# Substitutions in a nanobody directed at bacterial archease

The target was the bacterial protein archease.

Target sequence: MKKYEIFDHTADMGVRVFGRTVEEVFVNAAYALFDQWTDLRKVRKQISQEISIRGSDREDLLIRWLGELLFLGESRGFLFKEFTIRRLDSTSLRAIARGEIFDPSRHSFKTEIKAVTYHQVEVKEVDGKWEGRVIFDI

Starting nanobody, numbered sequentially along the chain: QVQLVESGGGLVQAGGSLRLSCVVSGSISGIYLIGWYRQAPGKQRELVAAIFPDDTTNYVDSVKGRFTISKDNAKKTVYLQMNSLKPEDTADYFCNLMLLRSGNEQVWGQGTQVTVSS

The two are predicted to dock like this:
């Protein structure tokens, strides 16, 4: 099963995310974010970052999850490639993100993501599997 | 122009300690990260520890609990305290400053050699 796909949304980037569980949608959404940003084949797993997020519902939680990851990327230079969900319920998330600090001699940026937006965000069950939708501002 | 000068390397017995210093000169505009990297002969340079503008720190797993990164803003100096040193810590150690959000700009020091004998 593919993790995500891109769709056109005016001047922004739409991402549809697939998973067998809601946890897998959150993991694959995070993967999609960094897969747009850099070549993940060149990212090593040398550091781990614990992340704890609260939100009002699953859609809010997804946006806050991706927003925190984007913030860590921009403010701390983290490039994450692997994500483990420790706990996920309708209003909270605890996770580990693994990757490394950006190194200009080994990494290059592909597409800049300016923000993760609430526009048209959705997390739903479809035919016994899960799908997510998020719009990135580019 | 920003310059970084490392000092404090040397020869030490396994189990010993060293403190590396990185003095930063010049003016820096923007948000930046300072880190210590090391390179053993024939190996790729790797991160050891980093300190962020808000004083949070990160370490690679192999040095957690043994190494401590810190800074003294008044002296424009970043330190790496290395305790419980092992022969596998032998490397050239480099201070690095990376401007965040600009993406590609970084400055390297010339390095200081650390040799840990068994």
């Amino acid at each position: 099963m593919k993790k995500y796909e891109i769709f056109d949304h005016t001047a922004d980037m739409g991402v549809r995310v697939f998973g067998r569980t809601v946890e897998e949608v959150f993991v694959n959404a995070a993967y999609a974010l960094f897969d747009q940003w850099t070549d993940l084949r060149k990212v090593r797993k040398q550091i781990s970052q614990e992340i704890s997020i609260r939100g009002s519902d699953r859609e809010d939680l997804l946006i806050r999850w991706l927003g925190e990851l984007l913030f860590l990327g921009e403010s701390r230079g983290f490039l994450f490639k692997e994500f483990t969900i420790r706990r996920l319920d309708s209003t909270s998330l605890r996770a580990i993100a693994r990757g490394e600090i950006f190194d200009p001699s080994r990494h290059s940026f592909k597409t800049e993501i300016k923000a993760v937006t609430y526009h048209q965000v959705e997390v739903k069950e479809v035919d016994g599997k899960w799908e997510g939708r998020v719009i990135f501002d580019i | 122009q920003v310059q970084l000068v490392e000092s404090g390397g040397g020869l030490v017995q396994a189990g010993g300690s060293l403190r590396l210093s990185c003095v930063v000169s010049g003016s820096i505009s923007g948000i930046y990260l300072i880190g210590w990297y090391r390179q053993a002969p024939g190996k790729q340079r790797e991160l050891v520890a980093a300190i962020f503008p808000d004083d949070t720190t990160n370490y690679v797993d192999s040095v957690k609990g043994r190494f401590t990164i810190s800074k003294d803003n008044a002296k424009k100096t970043v330190y790496l305290q290395m305790n419980s040193l092992k022969p596998e810590d032998t490397a050239d150690y480099f201070c690095n400053l990376m401007l965040l959000r600009s993406g590609n700009e970084q400055v390297w020091g010339q390095g200081t050699q650390v040799t840990v004998s068994s």

Nothing was tested at the bench: all structures and effects on binding are a model's predictions.

## The CDR3 and CDR2 contacts

The first step, G103L in the binder's CDR3, left computed binding about level. Gly103 had made no lasting contact, whereas leucine reached the target's Phe102 and Phe109. At the same time, the binder's Arg101 lost touch with the target's Glu74. The new hydrophobic contacts brought no net gain, and the starting design remained the incumbent, the best design so far.

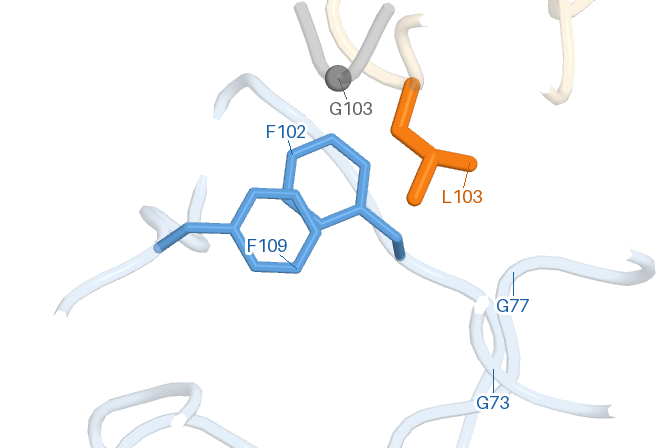
G103L near the target's Phe102 and Phe109, with the old side chain in gray, the new one in orange and target residues in blue. Only one of the repeated predictions is pictured each time, with dashes for its possible hydrogen bonds; the text follows the consensus of the predictions, so the two can differ.

The next step combined F52E in CDR2 with M98F and N104L in CDR3, giving a poorer predicted binder that was set aside. In the incumbent, Phe52 lay against the target's Arg76 and Phe78. Met98 rested on the target's Phe102 and Pro104, which the binder's Asn104 only grazed. The variant could not be placed reliably on the target, and no single substitution could be blamed.

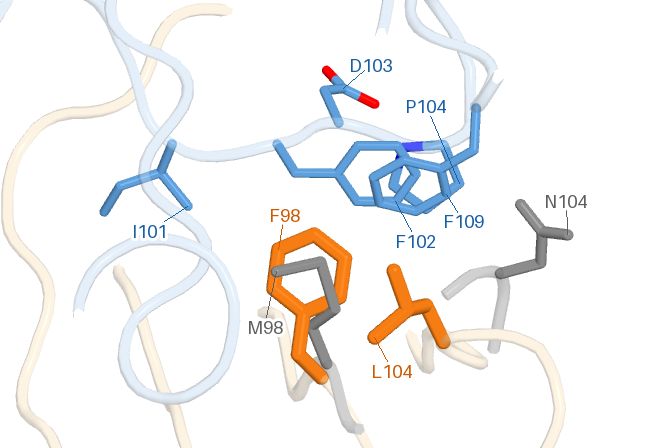
M98F and N104L, overlaid on the earlier design's pose, near the target's Phe102, Pro104 and Phe109.

D54R, in CDR2, was predicted to be harmful and was not kept. The binder's Asp54 had formed a salt bridge with Arg76, a helical residue of the target. Reversing the charge presumably turned attraction into repulsion, and the model no longer settled on a binding mode.

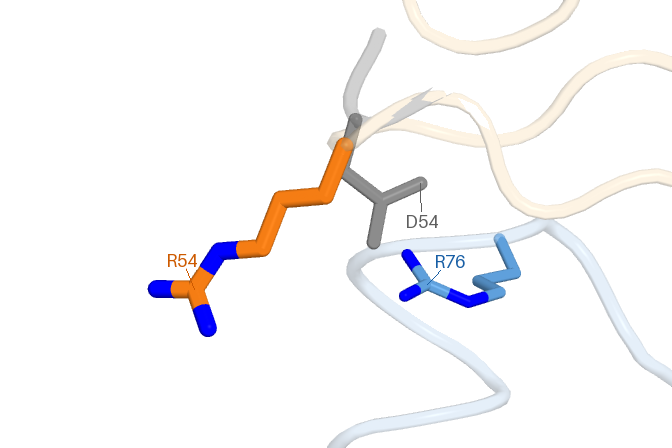
D54R, overlaid on the earlier design's pose, beside the target's Arg76.

With R101T in CDR3, the modelled interaction was essentially unchanged, and the incumbent stayed. Arg101 had leaned against the target's Glu74 without forming a salt bridge, and the shorter threonine made no persistent contact. That contact therefore appeared dispensable.

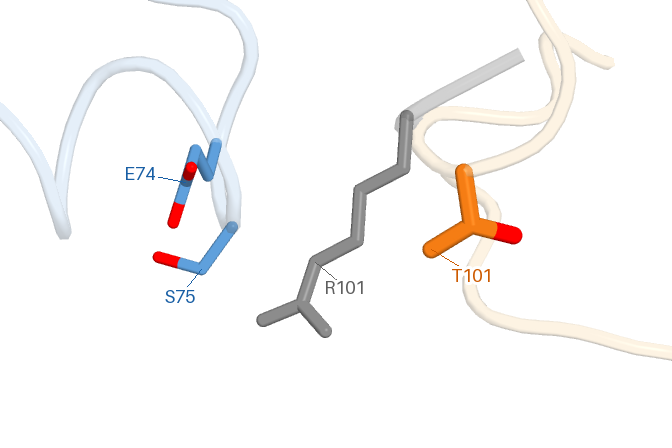
R101T near the target's Glu74 and Ser75.

Three CDR2 substitutions, F52I, D54Y and N58F, together lowered computed binding and were discarded. They replaced the ring lying on the target's Arg76 and Phe78, the carboxylate paired with Arg76, and the asparagine touching Phe78. The resulting complex was too uncertain to interpret. Added hydrophobic surface seemed a poor trade for those contacts, although the individual effects were not separated.

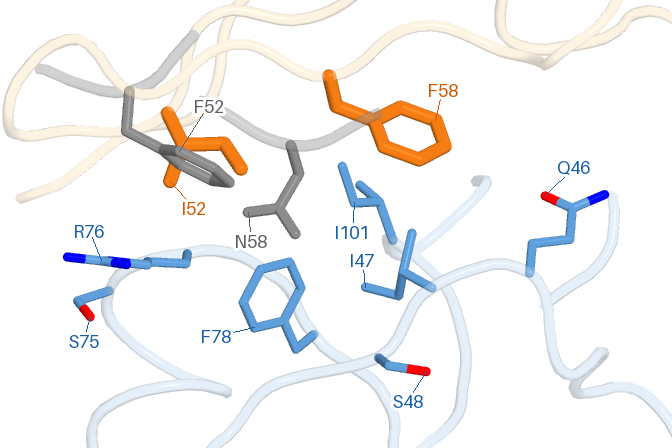
F52I and N58F among the target's Ile47, Arg76, Phe78 and Ile101.

Y59K, also in CDR2, was predicted to be harmless but offered no advantage, so it was not adopted. Tyrosine and lysine alike only brushed the target's Ile47, suggesting a peripheral position. The contact between the binder's Arg101 and the target's Glu74 disappeared again, without evident cost.

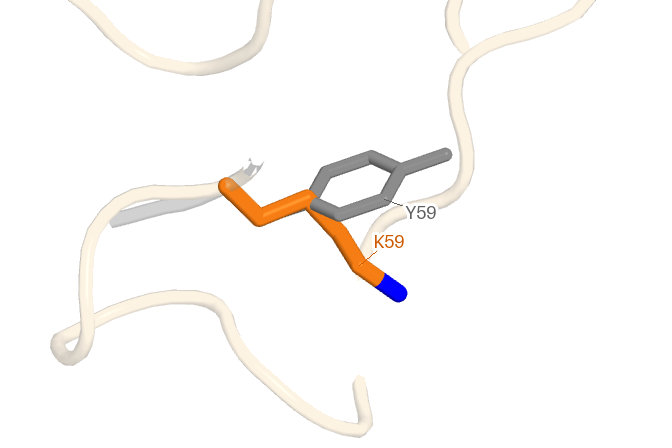
Y59K, with no target residue close enough to be drawn.

## Around the target's Ile101, Phe102 and Pro104

L33V in CDR1 produced a better predicted binder and became the incumbent. Leu33 had touched the target's Ile101, while the smaller valine held no consistent contact. The contacts did not explain the gain. One possibility is that a compact nonpolar side chain left its neighbours more room to settle.

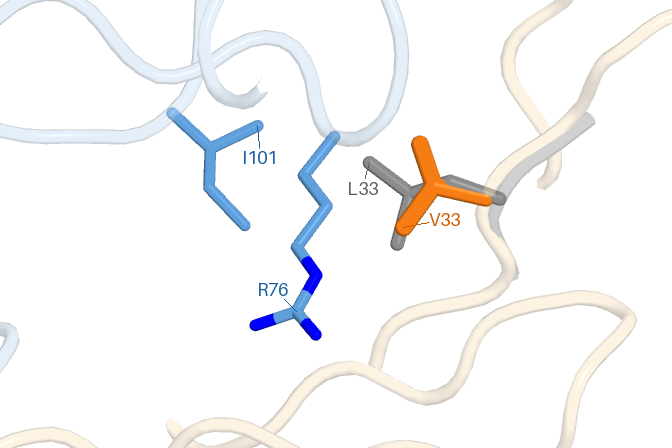
L33V near the target's Arg76 and Ile101.

On this new background, M98F alone made the modelled interaction much weaker and was rejected. The binder's Met98 had fitted against Phe102 and Pro104 in a target loop; with phenylalanine, no dependable complex emerged. Both side chains are hydrophobic, so shape was the likelier problem: methionine can bend into a space that a broad, rigid ring cannot occupy.

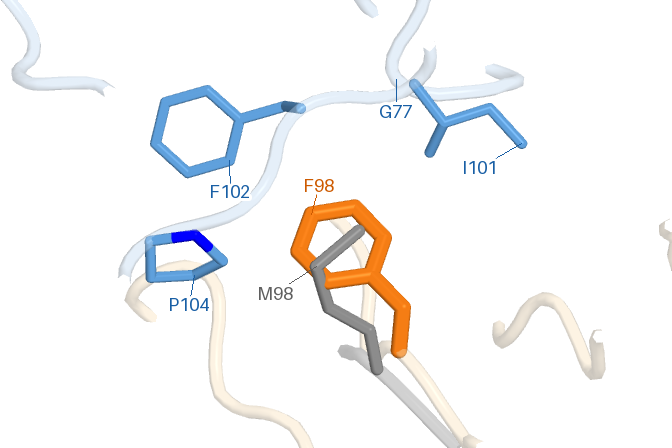
M98F beside the target's Ile101, Phe102 and Pro104.

Q106D in CDR3 was expected to hurt, and the incumbent was retained. Gln106 had lain against the target's Pro104, but the variant's position on the target was uncertain. Aspartate is shorter and charged, and it may have been unable to cover the nonpolar proline ring as glutamine did.

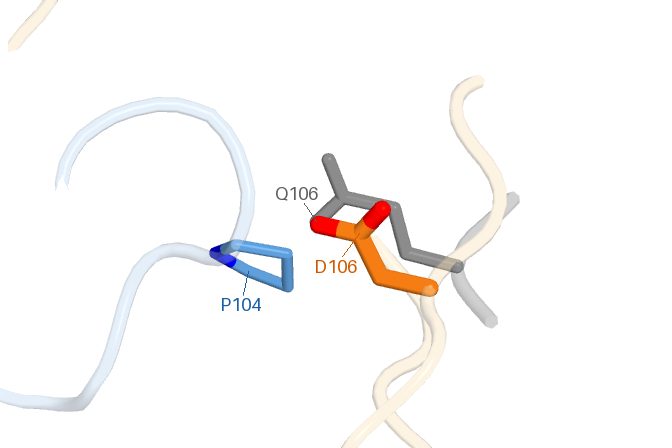
Q106D beside the target's Pro104.

When I31F and I34M in CDR1 were joined with M98Y in CDR3, computed binding went down sharply and the set was dropped. The binder's Ile31 had only skimmed the target's Ser75, Ile34 had no regular partner, and Met98 had met the target's Phe102 and Pro104. No convincing arrangement was found for the variant. A ring at binder position 98 was a plausible cause, given M98F, but the CDR1 changes could also have contributed.

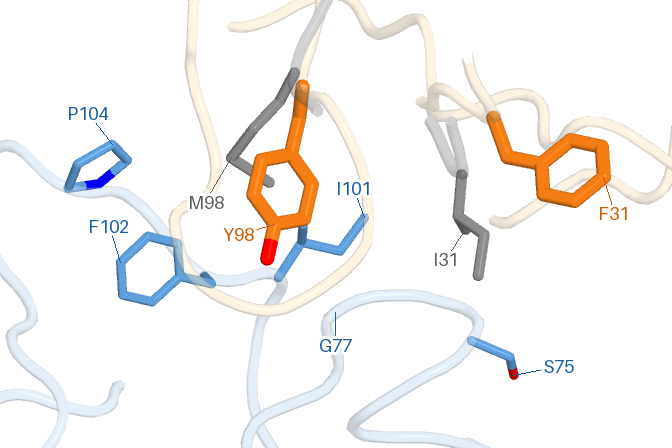
M98Y and I31F near the target's Ser75, Phe102 and Pro104.

## The Arg76 helix and the neighbouring loops

F52D in CDR2 was predicted to be very harmful and was not carried forward. The binder's Phe52 had spanned the target's Arg76 and Phe78, and without it the model found no trustworthy placement. Although aspartate complements arginine in charge, this position seemed to need a broad nonpolar face, able to lie along both an arginine side chain and an aromatic ring.

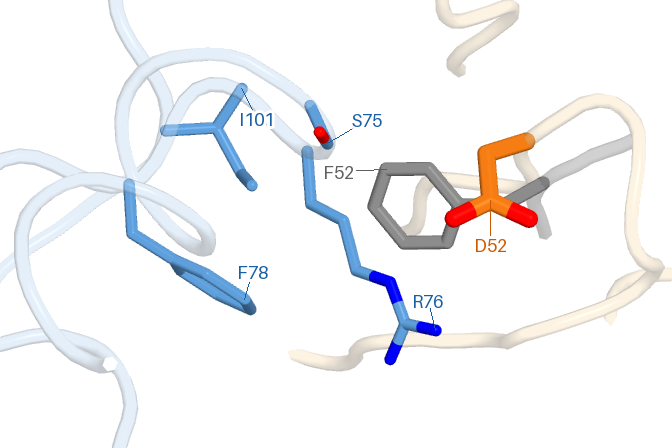
F52D near the target's Arg76, Phe78 and Ile101.

M98L in CDR3 made the modelled interaction much stronger, and it joined L33V in the incumbent. Leucine kept methionine's partners, the target's Phe102 and Pro104, while the binder's Ile31 came into firmer contact with the target's Ser75. Branched and less flexible than methionine, leucine may have filled the space more snugly without the bulk of an aromatic ring.

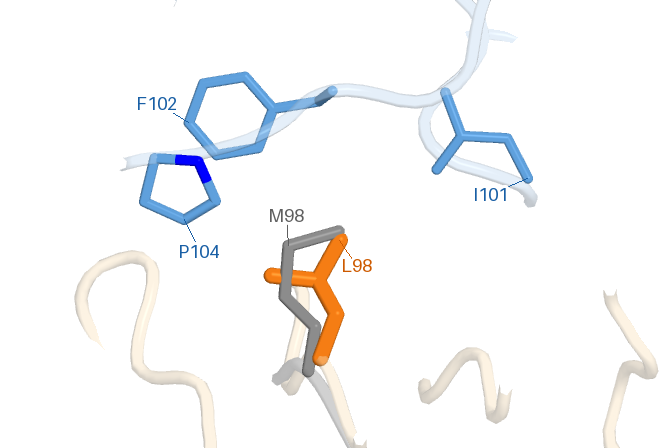
M98L beside the target's Ile101, Phe102 and Pro104.

Computed binding hardly moved with N104I in CDR3, so asparagine was retained. By this stage the binder's Asn104 touched the target's Phe102, and isoleucine extended that contact to Phe109. As with G103L, reaching this second aromatic residue yielded no predicted benefit.

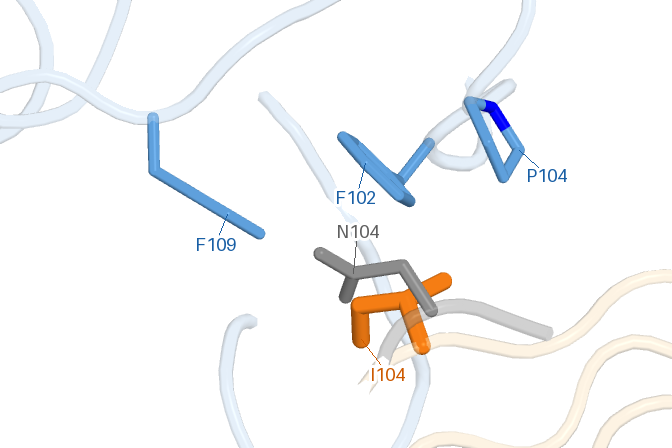
N104I near the target's Phe102, Pro104 and Phe109.

The CDR2 combination D54Q, T56L and N58Q gave a far poorer predicted binder and was abandoned. Gln54 lost the salt bridge to the target's Arg76, and Leu56 merely grazed that arginine where Thr56 had hydrogen-bonded to it. The binder's residue 58 moved from the target's Phe78 to Ile47, and its Ile31 lost contact with the target's Ser75. Removing both polar partners of Arg76 was the most plausible explanation, though this step did not isolate it.

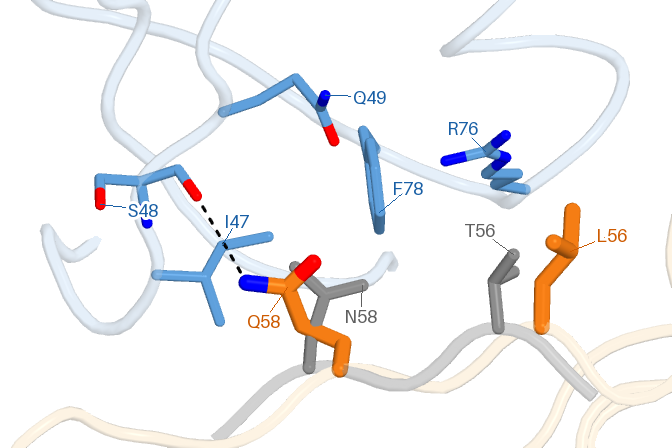
N58Q and T56L near the target's Ile47, Arg76 and Phe78.

V33E in CDR1 was expected to hurt badly, and valine stayed. In the incumbent, Val33 made only glancing contact with the target's Arg76 and Ile101, yet glutamate left the model without a credible complex. Since leucine and valine had both been accommodated, the likely cost was placing a charge in largely nonpolar surroundings, even with an arginine nearby.

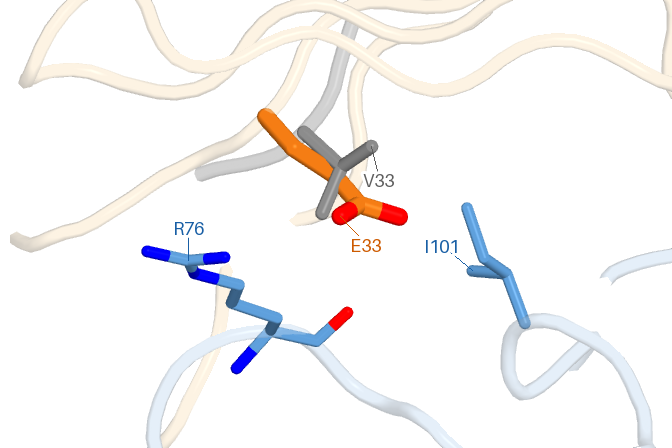
V33E near the target's Arg76 and Ile101.

L100E in CDR3 weakened the modelled interaction and was not retained. Leu100 had rested on the target's Arg76 and Gly77, whereas glutamate found no stable partner, and the binder's Ile31 slipped away from the target's Ser75. Elsewhere, the binder's Val33 and Phe52 gained contact with the target's Ile101, and its Arg101 formed a salt bridge with the target's Glu112. These additions apparently could not replace leucine's nonpolar cover at the end of the helix.

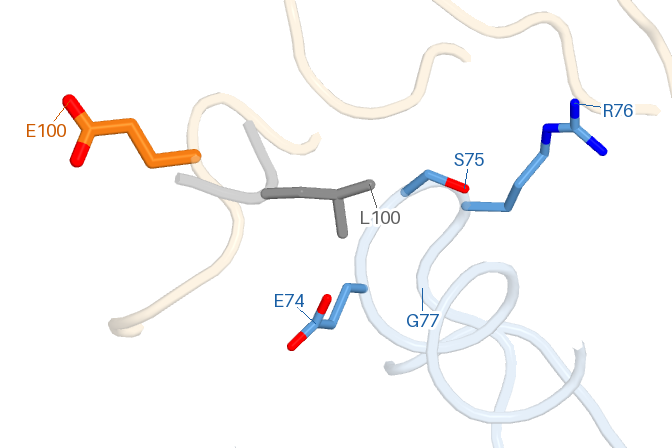
L100E beside the target's Ser75, Arg76 and Gly77.

With I31V in CDR1 and T56D and N58V in CDR2, computed binding went up, and all three entered the incumbent. Val31 preserved the contact with the target's Ser75. Asp56 replaced threonine's hydrogen bond with a salt bridge to the target's Arg76, alongside the one from Asp54. Val58 lay against the target's Ile47, whereas asparagine had touched Phe78. A second carboxylate and a nonpolar neighbour for Ile47 both made chemical sense, but the gain could be credited only to the set.

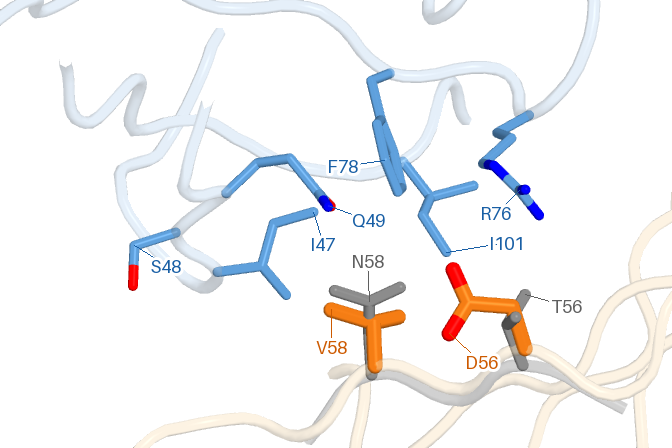
N58V and T56D near the target's Ile47, Arg76 and Phe78.

## The interface as a whole

The best design overall carried I31V, L33V, T56D, N58V and M98L. It was a far better predicted binder than the starting nanobody, and its interface was modelled with confidence.

Final sequence: QVQLVESGGGLVQAGGSLRLSCVVSGSISGVYVIGWYRQAPGKQRELVAAIFPDDDTVYVDSVKGRFTISKDNAKKTVYLQMNSLKPEDTADYFCNLLLLRSGNEQVWGQGTQVTVSS

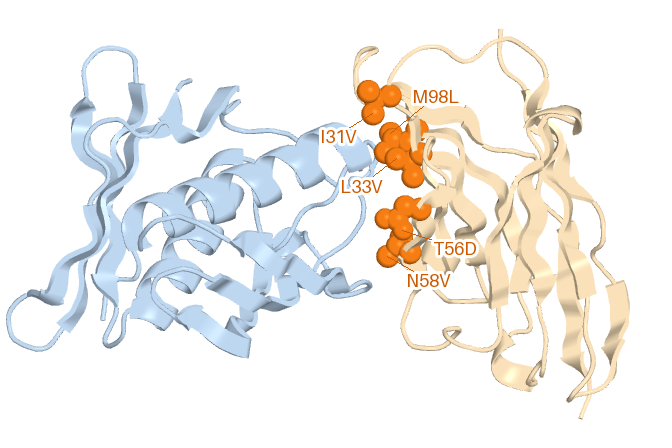
The whole final complex, with the target in pale blue, the binder in pale orange and side chains that differ from the start as orange spheres.

The predictions favored a binder that surrounded the target's Arg76 with two kinds of chemistry. The binder's Asp54 and Asp56 supplied negative charge, while its Phe52 and Leu100 supplied nonpolar surface that extended to the target's Phe78 and Gly77, respectively. Placement mattered: acidic residues at binder positions 33, 52 and 100 each lowered computed binding, as did a positive charge at 54.

At the target's Phe102 and Pro104, the predictions favored a medium-sized aliphatic residue at binder position 98, with leucine ahead of methionine and aromatic rings best avoided. Glutamine suited binder position 106 better than aspartate. Valine was preferred at 33, and it also served at 31 and 58, though those two were introduced only in combination. In the framework, the binder's Gln44 hydrogen-bonded to the target's Arg44, and its Leu47 and Val60 touched the target's Ile101 and Gln46, respectively; none of these was varied.

The substitutions tried at binder positions 59, 101, 103 and 104 made little predicted difference, even when they reached the target's Phe109. What the predictions favored was a close nonpolar fit at the centre, with carboxylates confined to the positions where they could pair with the target's Arg76.